Side-chain swaps in an antibody Fv against an Actinomycetes DUF2283 domain-containing protein

Target sequence: MRTTFDAEADAVYMAPVPEIAPGRSARNEVVETSGGTVVFDFDQAGMLLGVEVLGATNLLSGAFLAGAERIDQQ

Starting Fv: VH: EVQLVESGGGLVQPGGSLRLSCAASGFTVSSFAIHWVRQSPGKGLEWVARINPQYGDTRYADSVKGRFTISADTSKNTAYLQMNSLRAEDTAIYYCSRGSRLLDQILHYWGQGTLVTVSS VL: DIQMTQSPILLSASVGDRVTITCRASQDVGNQVAWYQQRTNGSPRLLIYSGSRLSSGVPSRFSGSRSGTDFTLTISSLQPEDEADYYCQQTYDLPVTFGAGTKVEIK

The predicted pose of the binder on its target:
Amino acid sequence: MRTTFDAEADAVYMAPVPEIAPGRSARNEVVETSGGTVVFDFDQAGMLLGVEVLGATNLLSGAFLAGAERIDQQ
Amino acid sequence: EVQLVESGGGLVQPGGSLRLSCAASGFTVSSFAIHWVRQSPGKGLEWVARINPQYGDTRYADSVKGRFTISADTSKNTAYLQMNSLRAEDTAIYYCSRGSRLLDQILHYWGQGTLVTVSS
Amino acid sequence: DIQMTQSPILLSASVGDRVTITCRASQDVGNQVAWYQQRTNGSPRLLIYSGSRLSSGVPSRFSGSRSGTDFTLTISSLQPEDEADYYCQQTYDLPVTFGAGTKVEIK
Repeated sequence: MRTTFDAEADAVYMAPVPEIAPGRSARNEVVETSGGTVVFDFDQAGMLLGVEVLGATNLLSGAFLAGAERIDQQ
Repeated sequence: EVQLVESGGGLVQPGGSLRLSCAASGFTVSSFAIHWVRQSPGKGLEWVARINPQYGDTRYADSVKGRFTISADTSKNTAYLQMNSLRAEDTAIYYCSRGSRLLDQILHYWGQGTLVTVSS
Repeated sequence: DIQMTQSPILLSASVGDRVTITCRASQDVGNQVAWYQQRTNGSPRLLIYSGSRLSSGVPSRFSGSRSGTDFTLTISSLQPEDEADYYCQQTYDLPVTFGAGTKVEIK
């Protein structure tokens, strides 16, 4: 499982595998909450490829965010 | 740190060609959608093109379809906008931009822009 | 294409004033509107996304709201550094489209 945190976008991305081949995504499912948005990405067969959380600092614990790979370090 | 740096703008005659570059750092261009957005006094901010590795597609505004091509080179971590058959109305500052991985149309990151002037 | 009709074009206000900028979408876009600030000689900077969510590092005096297809950006107490152009954008569908902009100046 790879988890990345883009702090300036306030976005966490989680995927079961380290890399997803280009062109595999087929559709998204979007869930709006009061604290943020959760997006589920699926392939053509309906398999979950990854999950993105916008409003990550509202929806995820500080301990979880601290363990994520930072891609925006400033 | 995520950065986008545009280059390749300049003065070109109508009918000419120009290739813009968007050098990315702090992320891999093959993992995120990259947009080109241009800004001019006559039309304000106008979306131009998107390359989206998640869907494996490219999309273009009707005003540039058939004349512009967006591409990316993973080995150089750079996206490109090839502009052919340029017209005066293509004169603008061109920005590259990136959103989050899946909600790419919320444009969190912008480069500094590069000026394209199409004039006789 | 979805049109974003932004008003006013020009807004002149004093430091400390409450400022509101309005943007109307030509069709239902849910809450998928973003707001950008652009200072002179600068690039656009995301202020608000999803209608009302504050982008990272943006002062809390900025807020966004939605009523149907009408979206509002509010600056609760205008500061000198808020002098800039402001743009709304629908993030719903391609082509993503922007309002014509509002110039906010300090009088």

The site lies mostly on target strands, where Y13, V39 and L54 sit among the acidic D6, E32, D41 and E52, with loops alongside. Antibody residues are marked heavy or light and numbered sequentially along each chain; unmarked residues are the target's. All structures and outcomes here come from computation, and none is measured. Each trial modifies the baseline, the best design so far.

Q: Heavy G26 in CDR-H1 grazes I71, while heavy R101 in CDR-H3 rests on Y13 and makes a backbone hydrogen bond to E52. What follows from heavy G to W at position 26 with R to W at position 101?

A: Predicted affinity is lower, and the baseline stays. No reliable pose emerges, so contacts cannot show which tryptophan is responsible.

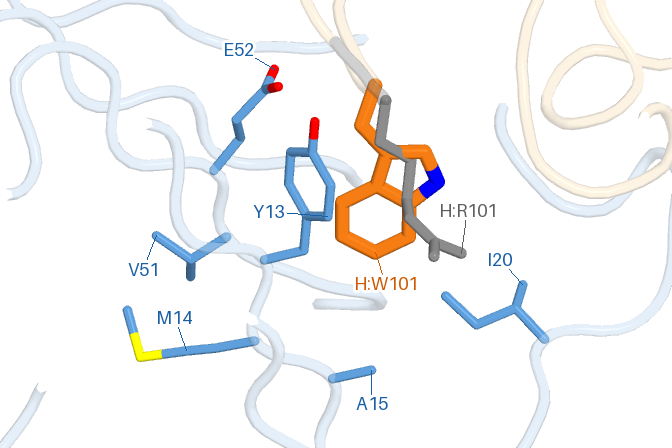
Heavy R to W at position 101 near Y13 and E52, with the old side chain gray, the new orange and target residues blue. The close-ups each come from a single predicted structure, whose polar contacts are dashed; the text counts only contacts that most of the models share.

Q: Light S56 in CDR-L2 touches E8. What does light S to R at position 56 do?

A: Predicted affinity is about the same, so the swap is dropped. Arginine contacts A7 and forms a salt bridge with E8, perhaps only repaying the cost of shedding water.

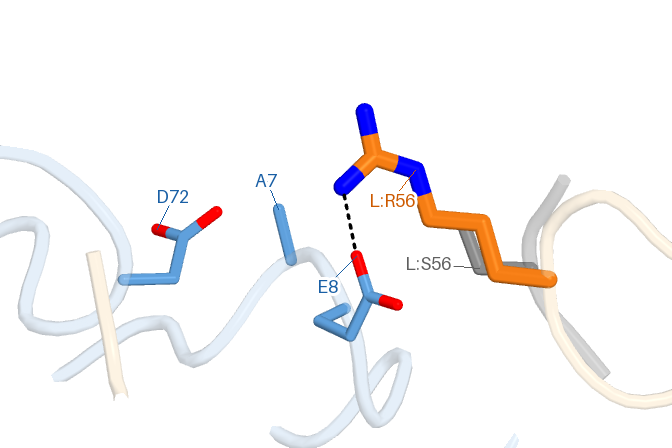
Light S to R at position 56, near A7 and E8.

Q: Heavy L103 in CDR-H3 lies against V39 and L54, its backbone bonding to E52. Light R53 in CDR-L2 pairs with E32 and hydrogen-bonds to the backbone from T33 to G36. What about heavy L to T at position 103 with light R to P at position 53?

A: Predicted affinity barely moves, and neither swap is kept. Threonine loses V39 but adds a hydrogen bond to E52, while proline makes no lasting contact. Gains and losses may cancel.

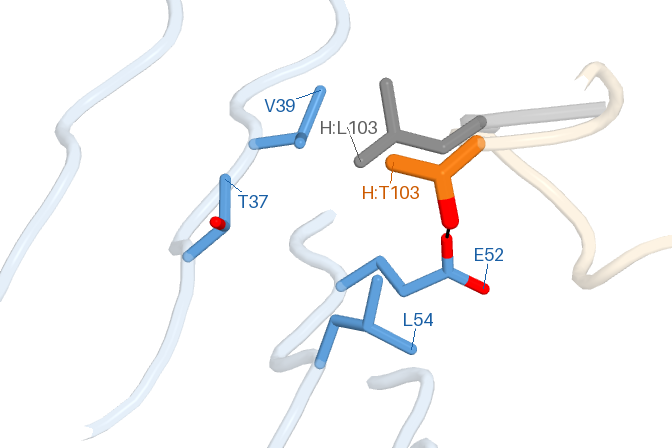
Heavy L to T at position 103, near V39, E52 and L54.

Q: Heavy Q54 in CDR-H2 hydrogen-bonds to S25, and light R53 holds E32 and the adjoining turn. How does heavy Q to E at position 54 fare with light R to H at position 53?

A: Predicted affinity is higher, and both swaps enter the baseline. Glutamate only brushes P22. Histidine gives up the salt bridge but bonds to the T33 backbone and lies along S34 to G36, a turn that may suit a compact ring. Elsewhere, heavy V2 and heavy F32 reach D72 and I71, while heavy P53 loses its bond to G23. Neither swap can be credited alone.

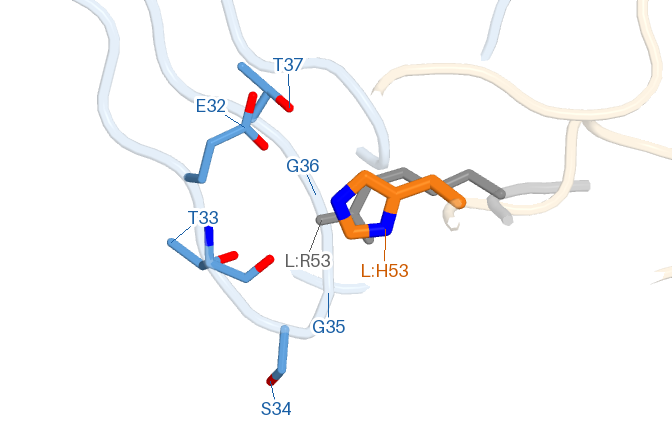
Light R to H at position 53, beside E32 through T37.

Q: Light Y49, a framework residue, leans on L54 and bonds to the G55 backbone; light S50 in CDR-L2 hydrogen-bonds to T37. What comes of light Y to T at position 49 with S to T at position 50?

A: The pair lowers predicted affinity and is discarded. Light T49 has no stable contact, and light T50 scarcely reaches T37. Threonine is probably too short to replace the ring, though either swap could contribute.

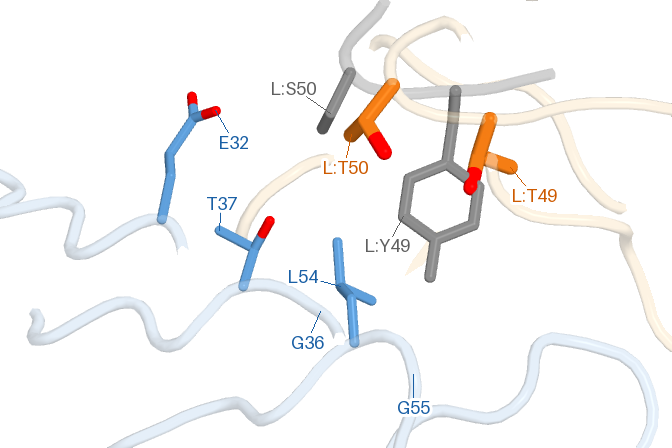
Light Y to T at position 49 and S to T at position 50, near T37, L54 and G55.

Q: Heavy L102 sits among Y13, V39, D41 and E52. Heavy Y109, also in CDR-H3, hydrogen-bonds to D6 and contacts E8 and A9. What happens with heavy L to F at position 102 and Y to W at position 109?

A: Predicted affinity is far lower, leaving the baseline unchanged. There is no dependable pose, so crowding by the larger rings is only a guess.

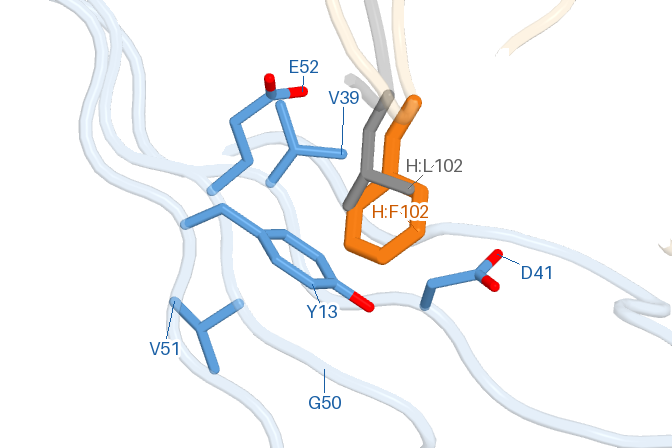
Heavy L to F at position 102, among Y13, V39, D41 and E52.

Q: Heavy E54 brushes P22, and heavy Y109 engages D6, E8 and A9. What about heavy E to D at position 54 with Y to L at position 109?

A: This trial gives higher predicted affinity and becomes the baseline. Aspartate skims P22, G23 and S25, while leucine keeps E8 but loses tyrosine's hydrogen bonds. Heavy V2 also reaches E8, yet several other contacts vanish, so the gain has no clear structural explanation.

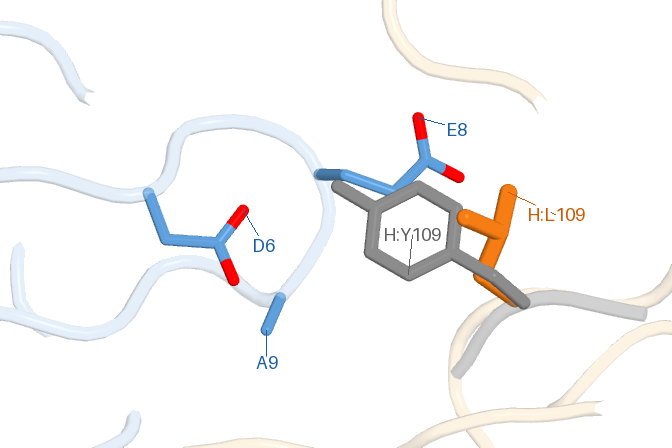
Heavy Y to L at position 109, near D6, E8 and A9.

Q: Heavy L102 still nestles among Y13, V39, D41 and E52. What does heavy L to Q at position 102 do?

A: Predicted affinity is much lower, and leucine stays. The complex cannot be placed reliably, but a polar amide plausibly suits the nonpolar faces of Y13 and V39 poorly.

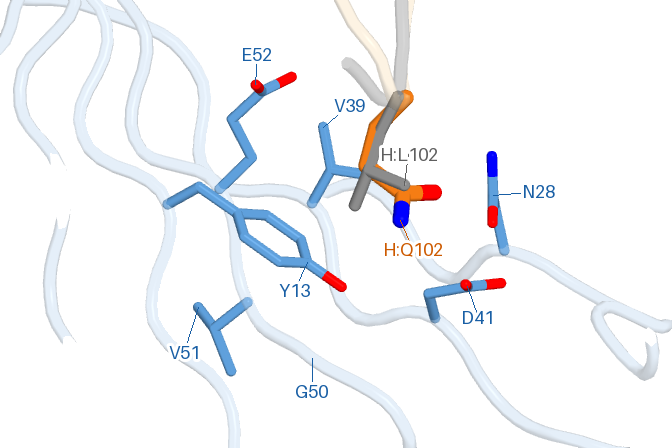
Heavy L to Q at position 102, overlaid on the earlier pose near Y13 and V39.

Q: From those same leucine contacts, how does heavy L to M at position 102 fare?

A: Methionine gives lower predicted affinity and is not kept. It retains the same partners, including the backbone bond to E52, so the difference may lie in leucine's branched shape and lesser flexibility.

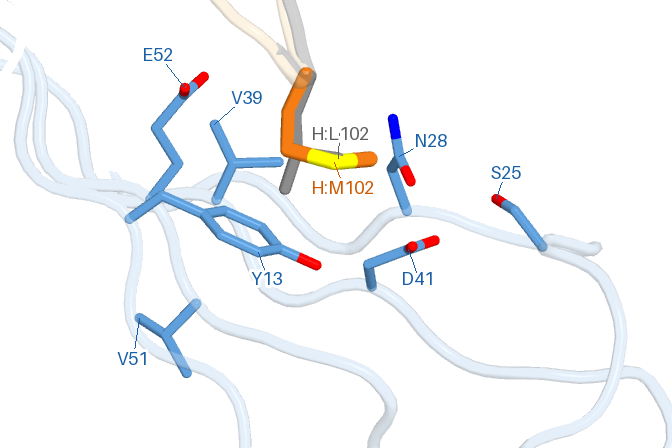
Heavy L to M at position 102, among Y13, V39, D41 and E52.

Q: Heavy R98 in CDR-H3 forms a salt bridge with D6, and heavy L103 covers V39 and L54. What follows from heavy R to K at position 98 with L to K at position 103?

A: The baseline holds, as predicted affinity is far lower. Both lysines preserve the old contacts, which leaves the drop unexplained. Burying a charge against V39 and L54 could be costly, as could losing arginine's geometry at D6.

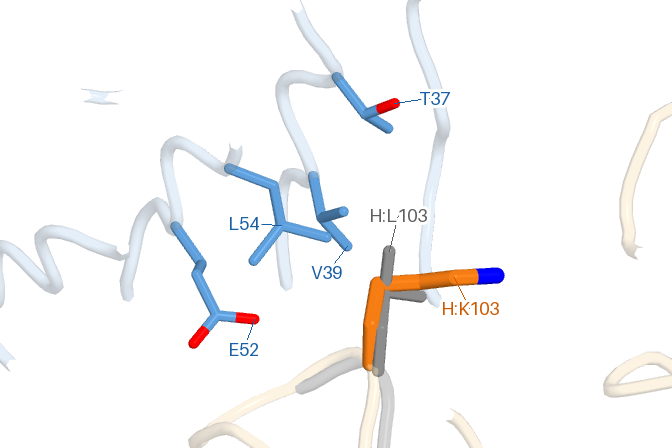
Heavy L to K at position 103, near V39 and L54.

Q: Heavy Y55 in CDR-H2 only grazes R24. What does heavy Y to S at position 55 change?

A: Predicted affinity is essentially unchanged, and tyrosine remains. Serine skims G23, and light N31 gains a hydrogen bond to E32. The ring apparently contributes little here.

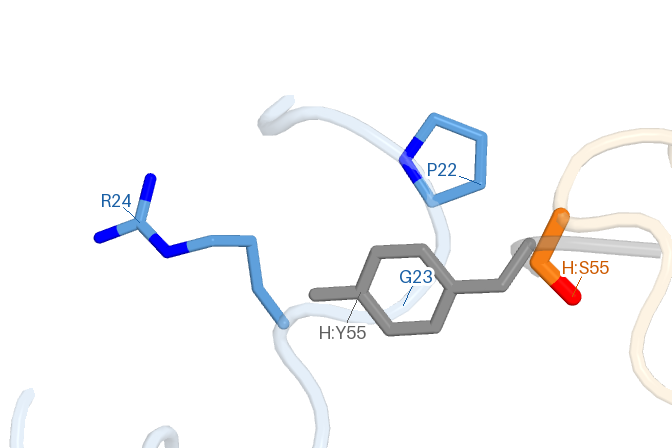
Heavy Y to S at position 55, near P22, G23 and R24.

Q: Heavy D54 skims P22, G23 and S25, while heavy R101 contacts Y13 and E52. What about heavy D to Y at position 54 with R to H at position 101?

A: Much lower predicted affinity rules the pair out. Both swaps replace a charged side chain with a ring, but without a trustworthy pose the cause stays open.

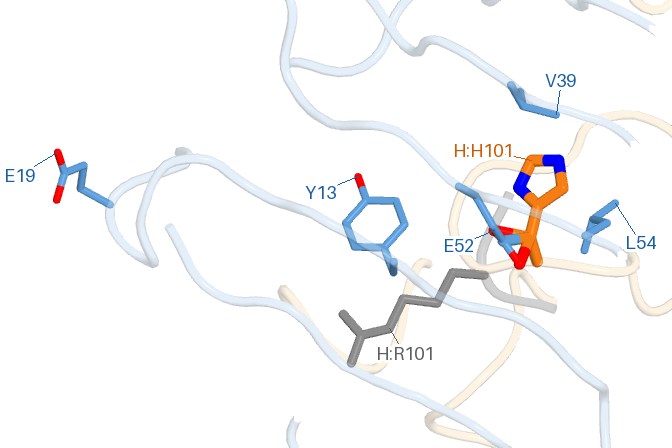
Heavy R to H at position 101, near Y13 and E52.

Q: Heavy L102 fills the space by Y13 and V39; light H53 hydrogen-bonds to E32, T37 and the backbone of T33 and G36. What comes of heavy L to G at position 102 with light H to Y at position 53?

A: Predicted affinity is far lower, and both are dropped. The pose shifts: glycine hardly reaches Y13 and D41, tyrosine contacts G35, G36 and G55, and heavy R101 loses its bond to E52. Removing leucine probably unseats CDR-H3, although tyrosine may share the blame.

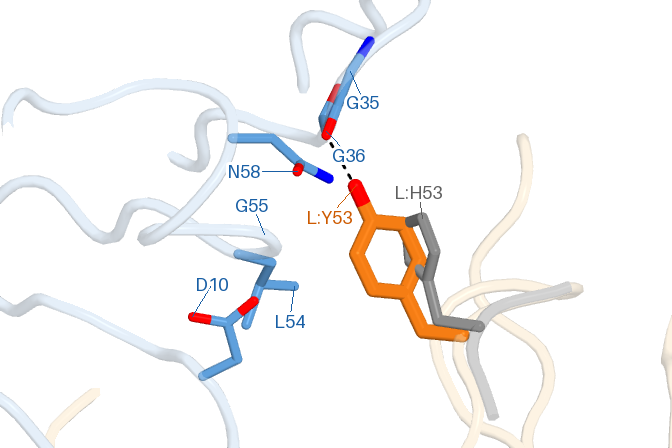
Light H to Y at position 53 near G35, G36 and G55, with the old binder overlaid on the new pose.

Q: Heavy R98 pairs with D6, and heavy R101 rests on Y13. How does heavy R to L at position 98 fare with R to Y at position 101?

A: The baseline stays, because predicted affinity is much lower. No credible pose results. Leucine cannot form the salt bridge, and losing both positive charges likely weakens attraction to this acidic site.

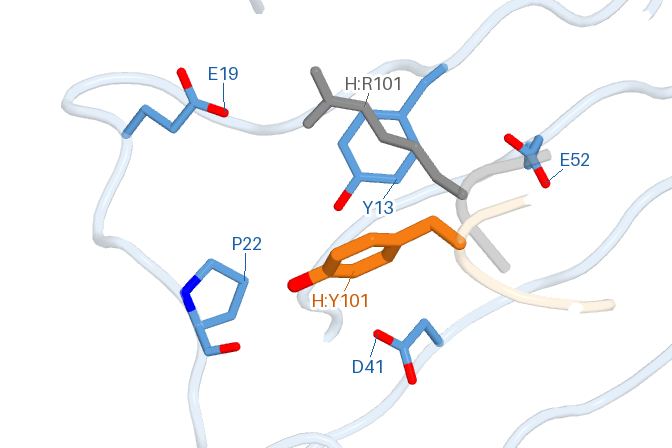
Heavy R to Y at position 101, overlaid on the earlier pose near Y13, D41 and E52.

Q: Heavy D54 lightly contacts P22, G23 and S25, and light Y49 holds L54 and G55. What happens with heavy D to N at position 54 and light Y to S at position 49?

A: Predicted affinity is far lower, and neither carries forward. The pose is uncertain. Losing the ring may hurt, consistent with the earlier threonine, but so may losing the acid.

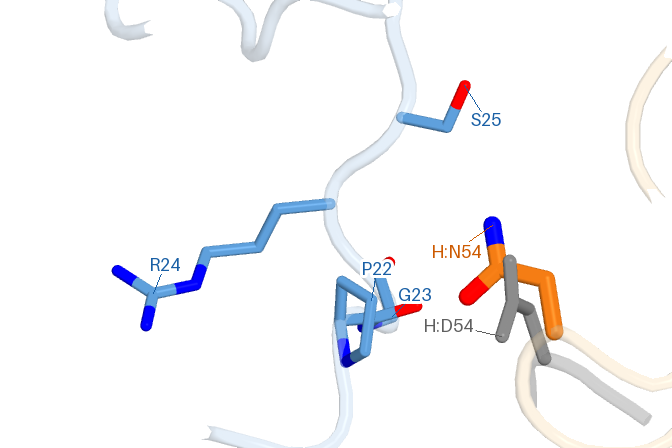
Heavy D to N at position 54, overlaid on the earlier pose beside P22 through S25.

Q: With heavy D54 making those same glancing contacts, what does heavy D to Q at position 54 do alone?

A: It lowers predicted affinity, so aspartate remains. Glutamine gains a backbone bond with G23, and heavy L103 reaches T37, so contacts do not explain the loss. Aspartate's charge or shorter length may matter.

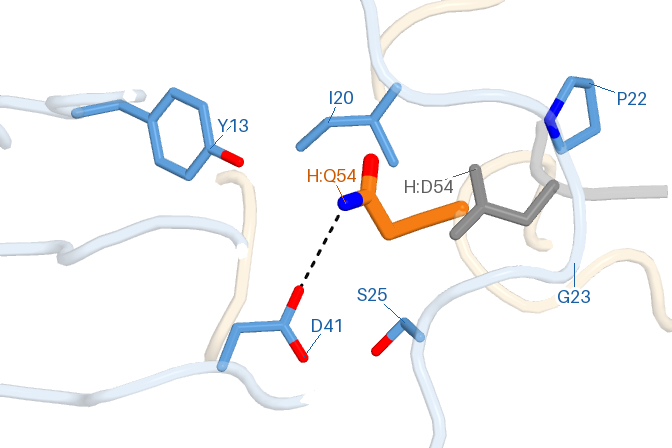
Heavy D to Q at position 54, near P22, G23 and S25.

Q: Heavy Y55 still just grazes R24. What about heavy Y to R at position 55?

A: Predicted affinity is higher, and the swap joins the baseline. Arginine lies against S25 and hydrogen-bonds to it. Backbone bonds also form from heavy P53 to G23 and from heavy D54 to G23 and R24. A long, flexible donor may secure this loop where tyrosine and serine do not.

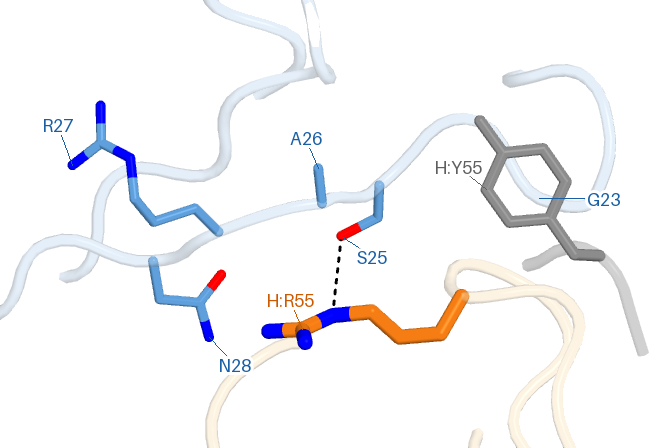
Heavy Y to R at position 55 near G23 and S25, with the old binder overlaid on the new pose.

This baseline is the best design overall, with far higher predicted affinity than the start. It carries heavy D54, heavy R55, heavy L109 and light H53.

Final Fv: VH: EVQLVESGGGLVQPGGSLRLSCAASGFTVSSFAIHWVRQSPGKGLEWVARINPDRGDTRYADSVKGRFTISADTSKNTAYLQMNSLRAEDTAIYYCSRGSRLLDQILHLWGQGTLVTVSS VL: DIQMTQSPILLSASVGDRVTITCRASQDVGNQVAWYQQRTNGSPRLLIYSGSHLSSGVPSRFSGSRSGTDFTLTISSLQPEDEADYYCQQTYDLPVTFGAGTKVEIK

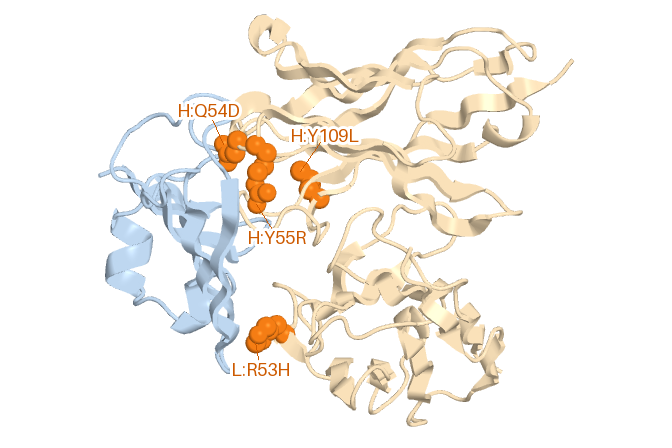
The final complex, with the target pale blue, the binder pale orange and side chains that differ from the start as orange spheres.

The predictions favor an interface centered on CDR-H3. The clearest preference is leucine at heavy 102, against Y13 and V39, where even methionine falls short. Heavy R98 at D6, heavy R101 on Y13, an uncharged heavy 103 and the light Y49 ring on L54 also appear worth keeping, though that evidence comes from paired swaps.

Around this core, the predictions favor aspartate over glutamine at heavy 54 and arginine at heavy 55, along the G23 to S25 loop. Light H53 and heavy L109 fit, but neither is tested alone. They argue against a polar or missing side chain at heavy 102 and, less certainly, rings at heavy 101, lysine at heavy 103 and small residues at light 49. An extra salt bridge at the rim, as at light 56, need not raise predicted affinity.